A tryptophan sits among the helical residues of this site on an Enterobacterales toxin, with a glutamate about one turn away and a strand along another side of the binding surface.

Target: MLVKKINLTPKALEDLENIWFYSQQHFGMNKADEYINRISAIFDVLSQHEIGTRRDELGENILSIPIEKHVIFFISSPLDIVIIRILNQAQDINITTFWK

Starting 63-residue minibinder: MKLSFKKLEEDDSEEELKEALKVYKKFKKEIKKNPDAVLPKEDFDFYLMGRLYLKYKKIKLKQ

Structure prediction before any mutation:
């Protein structure tokens, strides 16, 4: 089994910052850290396993996988995983909001 | 490395903070030169720590 490299886009990093800050404001720093660490653990799963749901309506080669209150959107290639967005499941996710 | 932003408030975190800010600033410059730049996961904790520390401090200082 090949282990893929995990790379994050600037927009995915912004999404993670916003998730941490919201969690910190509502639940405190410990809970915010724990949640971000759980999301990061899913990145490790993506590096080791070919999983995810195709999201062709959002773009070529876009995959998604849910994690608690959020959905991770990524592109999988032979050597790496590129994390594109991490959006709240309650959001209206369409081509306009995804690429905004 | 596990992410722990609580360390950023502690007196003995100055070295970790300086490294986190360096990683954050380096990637910010990289994005300006290359819009397609990506951050490897290995730098993730330090980058996010640096960015959130600046934002978190601004909120505390507004009081």

None of these binders was made or assayed; all structures and binding effects are predictions. Each design mutates the baseline, meaning the best binder so far.

## Design 1

L3R+K6L+L48N+L52K replaces binder residues touching target Ile36, Met29 and the Leu16/Glu17/Trp20 patch. Predicted affinity falls sharply, and no reliable binding pose emerges. Making three interface leucines polar probably costs hydrophobic packing.

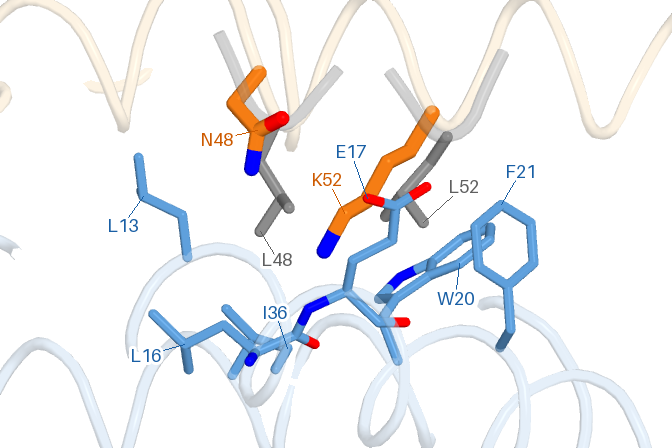
L52K and L48N near target Leu16, Glu17 and Trp20, with old side chains gray, new ones orange and target residues blue. In every panel, a dashed line is a polar contact in that particular model; the discussion ignores those that don't recur across predictions.

## Design 2

In S4Y+F5E+L39H, the main contacts at stake are Phe5's with target Trp20 and Asp33, and Leu39's with target Leu8 and Leu13. The design is predicted to bind far more weakly and cannot be placed confidently. Glutamate beside target Asp33 may be repelled.

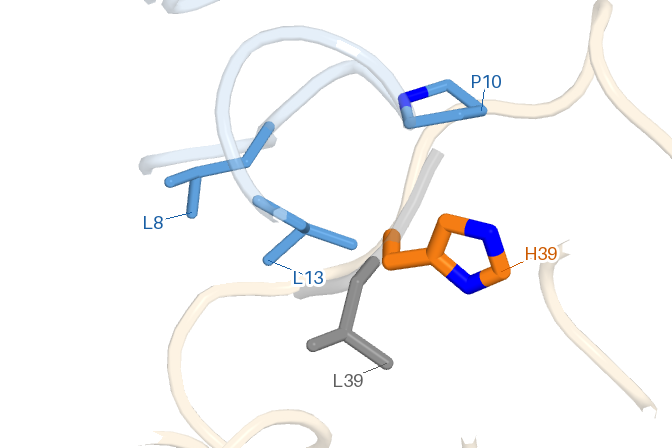
L39H beside target Leu8, Pro10 and Leu13.

## Design 3

V38L+K55R changes a loop valine lying against target Asn7, Leu8 and Thr9, and a lysine salt-bridged to target Glu17. Predicted affinity rises greatly, making this the baseline. Leu38 trades target Leu8 for Val82, while Arg55 keeps the bridge, hydrogen-bonds to target Asn18 and touches Phe21. Longer reach at either position could explain the gain.

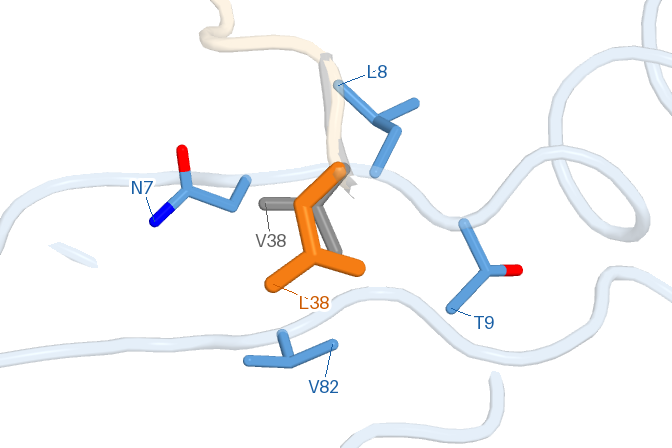
V38L among target Asn7, Leu8, Thr9 and Val82.

## Design 4

K6N+L52F alters Lys6, which meets target Met29, Asn30 and Asp33, and Leu52, which covers target Glu17, Trp20 and Phe21. The pair is predicted to be strongly deleterious. Asn6 hydrogen-bonds to target Asn30 but loses the backbone bond to Asp33. Phe52 keeps its neighbours, though its bulk may disturb nearby packing.

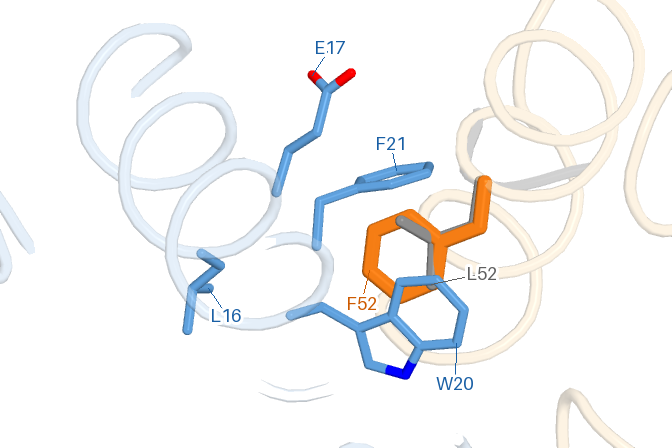
L52F against target Glu17, Trp20 and Phe21.

## Design 5

S4H+L39M+L48M+L52W replaces a peripheral serine and leucines that contact target Leu13, Glu17 and Trp20. Predicted affinity drops steeply, leaving no dependable pose. The leucine replacements stay hydrophobic, so shape or crowding is a plausible cause.

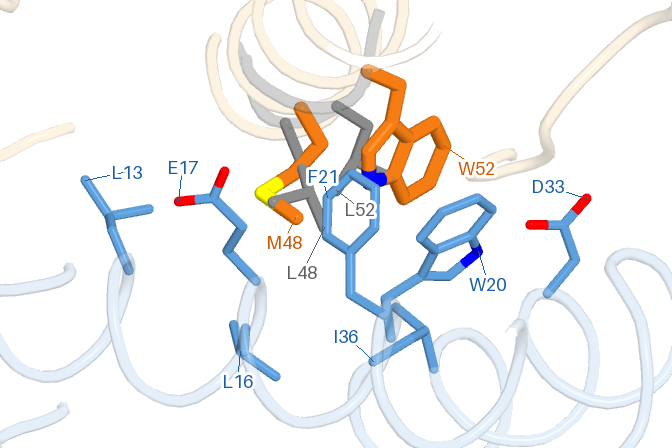
L52W and L48M near target Leu16, Glu17 and Trp20.

## Design 6

K2Y+S4H+A37M+L38N changes Lys2, next to target Asn37, two marginal residues, and Leu38, against target Asn7, Thr9 and Val82. It is predicted to bind much more weakly, with uncertain placement. Polar asparagine may be a poor substitute beside that valine.

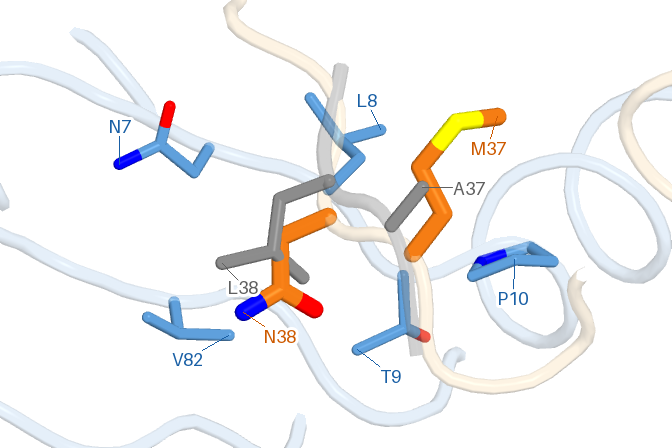
L38N and A37M near target Asn7, Thr9, Pro10 and Val82.

## Design 7

K6Q+L39K+L48K+R55K affects binder contacts with target Met29, Leu13, Glu17 and Asn18, among others. The set is predicted to be highly deleterious, and no convincing complex forms. Charges replacing two interface leucines are the likely burden.

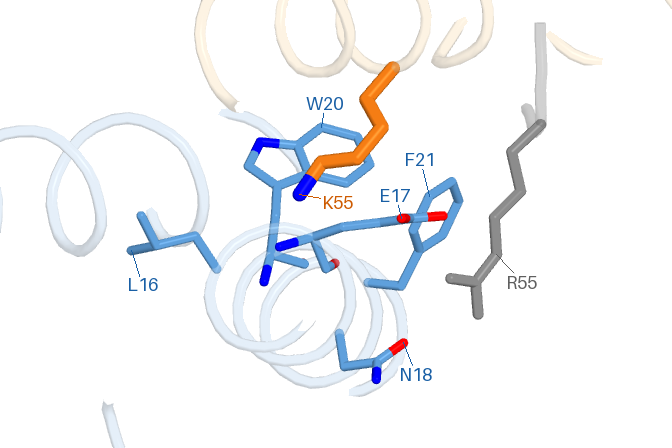
R55K overlaid on the baseline pose, near target Glu17, Asn18 and Phe21.

## Design 8

E9D+A37V shortens a glutamate resting on target Met29 and enlarges an alanine grazing target Leu8 and Pro10. Predicted affinity falls. Asp9 hardly reaches the methionine, and binder Phe27 and Phe44 lose target Pro10 and Ile36 respectively, suggesting looser packing.

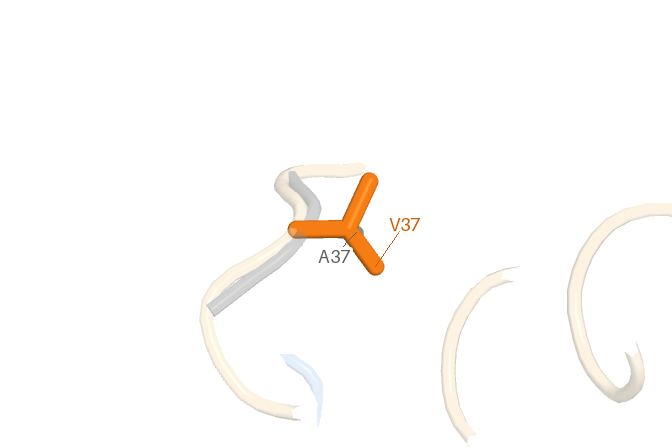
A37V, with no target residue near enough to draw.

## Design 9

K6W+L39F+K41F+R55V replaces Lys6 and Leu39, against target Met29 and Leu13, plus Lys41 and Arg55, salt-bridged to target Asp44 and Glu17. The design is predicted to bind far more weakly. The pose shifts, and Trp6 and Val55 make no lasting contact. Both phenylalanines meet target Leu8, apparently too little to offset the lost bridges.

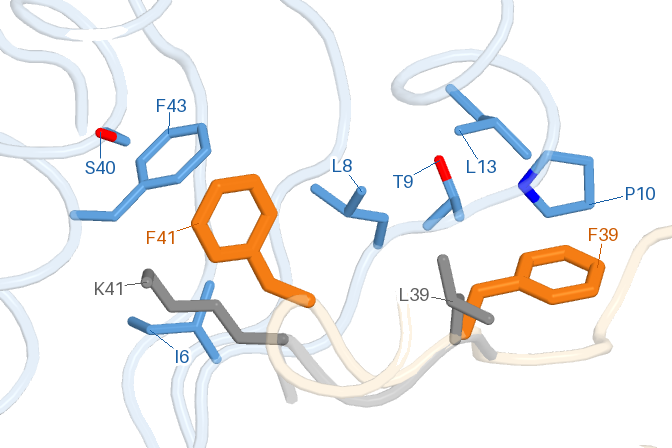
K41F and L39F near target Ile6, Leu8, Pro10 and Phe43.

## Design 10

S13N+L39I+P40S+L52I changes noncontacting Ser13, marginal Pro40, and leucines on target Leu13 and Trp20. The combination is predicted to be deleterious. Ile52 keeps its partners, while Ile39 swaps target Leu13 for Pro10 and binder Lys6 loses packing. Beta branching may fit position 39 poorly.

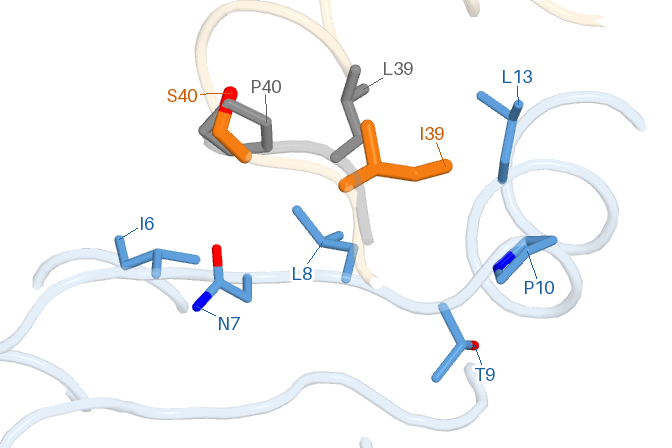
L39I and P40S along target Ile6 to Pro10 and Leu13.

## Design 11

F27Y+L38F+F44R+Y47F alters Leu38, beside target Val82, and three aromatics touching target Leu13. Predicted affinity falls heavily, with no trustworthy pose. The chief suspect is Arg44, which brings charge where phenylalanine met target Leu8, Leu13, Leu16 and Ile36.

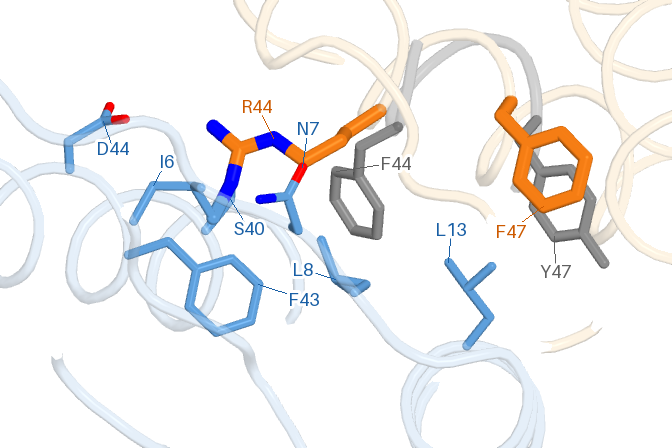
F44R and Y47F near target Leu8, Leu13 and Phe43.

## Design 12

L3Q+P35L replaces Leu3, which touches target Asp33 and backbone-bonds to Asn37, and Pro35, which skims target Pro10. It is predicted to bind much more weakly, and its pose is unresolved. Either a lost hydrophobic side chain or a floppier loop could be responsible.

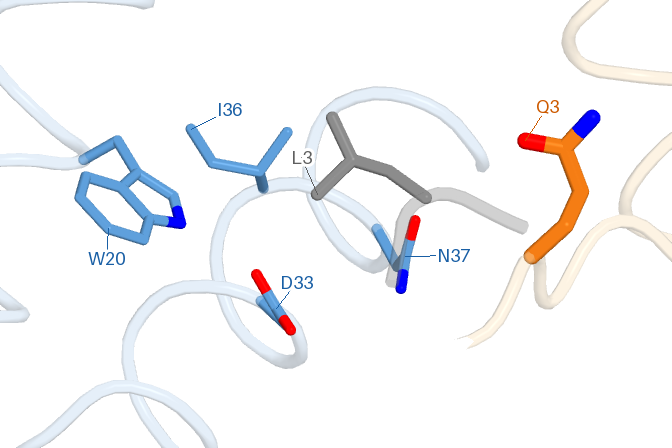
L3Q overlaid on the baseline pose, near target Trp20, Asp33 and Asn37.

## Design 13

L3F+E16L+P40S+R51K changes Leu3 on target Asp33, noncontacting Glu16, marginal Pro40, and Arg51, bridged to target Glu17. This design is predicted to bind more tightly and becomes the baseline. Phe3 adds target Trp20 and Ile36, Lys51 keeps the bridge, and binder Lys41 and Leu48 gain contacts. The aromatic ring plausibly helps, though its effect is not isolated.

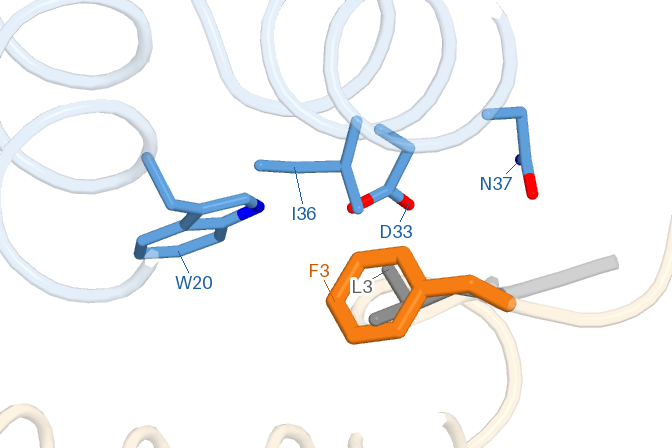
L3F among target Trp20, Asp33, Ile36 and Asn37.

## Design 14

F3N+E9I+K41Q replaces the ring on target Trp20, a glutamate now just brushing target Met29, and the lysine paired with target Asp44. Predicted affinity declines. Asn3 only grazes target Asn37, Ile9 has no steady partner, and Gln41 turns the salt bridge into a hydrogen bond. Lost packing and charge pairing probably both matter.

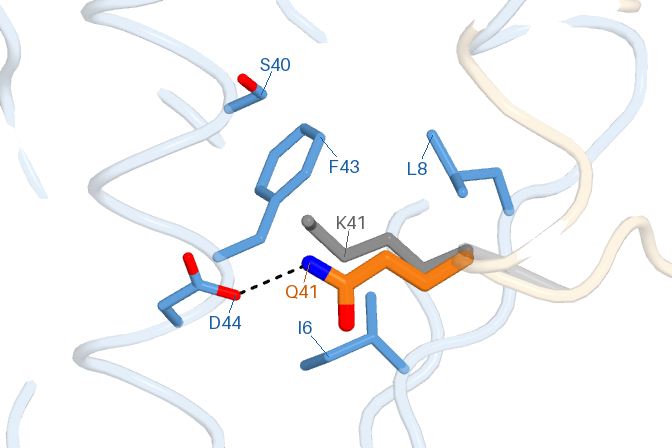
K41Q near target Ile6, Ser40, Phe43 and Asp44.

## Design 15

K41A+L48V+R55L changes the binder's links to target Asp44 and Glu17, along with Leu48, against target Leu16, Glu17 and Ile36. It is predicted to be severely deleterious. Ala41 retains only target Ile6, Val48 scarcely reaches the surface, and Leu55 disengages. Losing two salt bridges likely compounds the poorer packing.

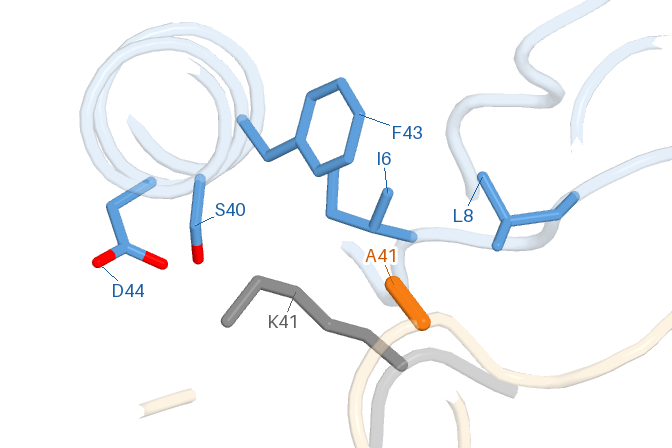
K41A near target Ile6, Ser40, Phe43 and Asp44.

## Design 16

F44M+L52I+I59Q replaces Phe44, on target Leu8, Leu13, Leu16 and Ile36, and two residues touching target Phe21. Predicted affinity rises, and all three mutations join the baseline. Met44 contacts target Leu8 and Phe43, Ile52 keeps its partners, Gln59 makes only glancing contact, and binder Leu48 picks up target Leu13. Flexible methionine may allow repacking, but the contacts do not clearly explain the gain.

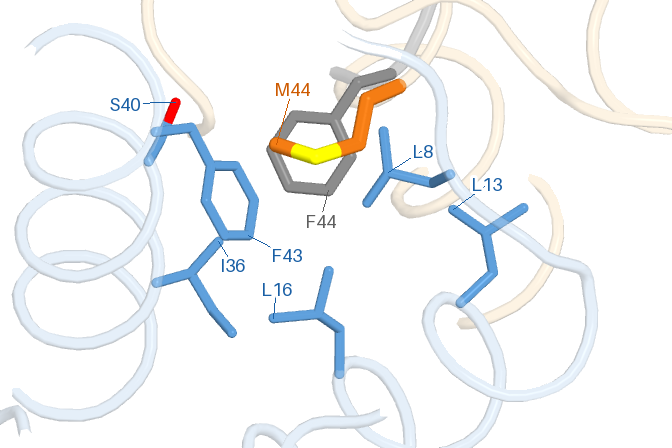
F44M among target Leu8, Leu13, Leu16, Ile36 and Phe43.

## Design 17

L38V+M44I+R55H alters Leu38 at target Val82, Met44 at target Leu8 and Phe43, and Arg55 at target Glu17, Asn18 and Phe21. The design is predicted to bind far more weakly. Ile44 holds the same partners, but Val38 loses target Val82 and His55 keeps only Phe21. This probably undoes the gains of design 3, again without separating positions 38 and 55.

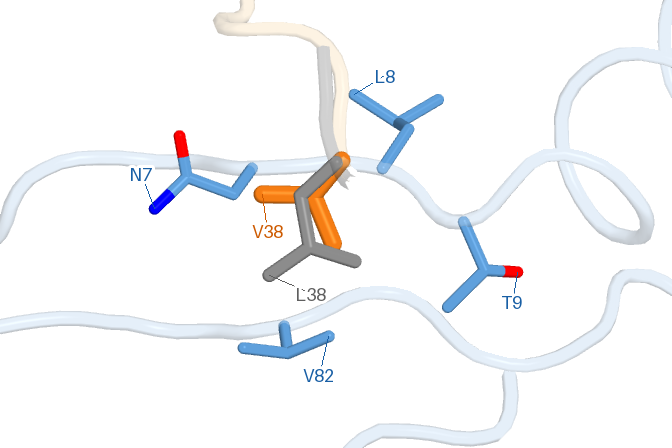
L38V among target Asn7, Leu8, Thr9 and Val82.

## Design 18

E9V+S13D changes Glu9, lightly touching target Met29, and Ser13, off the interface. The pair is predicted to be neutral, so the baseline stays. Val9 settles against the methionine and Asp13 has no stable partner; the added contact may be too peripheral to matter.

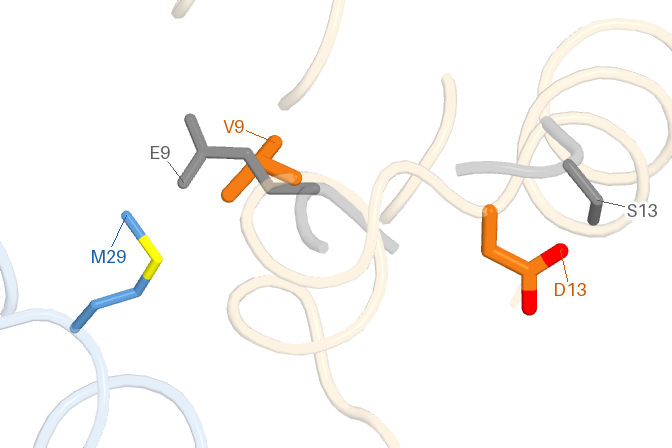
E9V and S13D with target Met29.

## What the predictions favor

The best binder is design 16, predicted to bind far more tightly than the start. It carries L3F+E16L+V38L+P40S+F44M+R51K+L52I+K55R+I59Q.

Its sequence: MKFSFKKLEEDDSEELLKEALKVYKKFKKEIKKNPDALLSKEDMDFYLMGKIYLRYKKQKLKQ

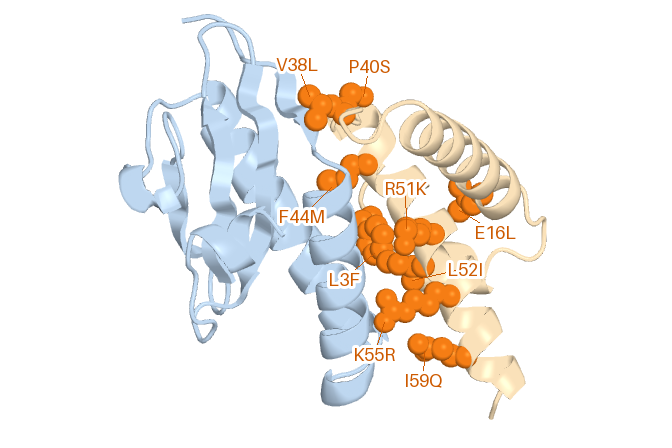
The final complex, with the target pale blue, the binder pale orange and side chains that differ from the start as orange spheres.

Along the target's strand, the predictions favor backbone hydrogen bonds from binder positions 39 and 41 to target Leu8 and Ile6, with leucines at 38 and 39 reaching target Val82 and Leu13. Across the helices they favor fitted hydrophobic side chains: binder Phe3, Phe5, Ile52 and Tyr56 around target Trp20, and binder Met44 and Leu48 over target Leu8, Phe43, Leu13 and Leu16.

Positive charges complete the modelled interface. Binder Lys41 pairs with target Asp44, and binder Lys51 and Arg55 pair with target Glu17, the arginine also reaching Asn18.

The predictions disfavor polar or charged replacements at binder positions 3, 5, 38, 39, 44 and 48, aromatic bulk at 52, and loss of charge at 41 or 55. Since every design combines mutations, each of these single-position preferences is an inference.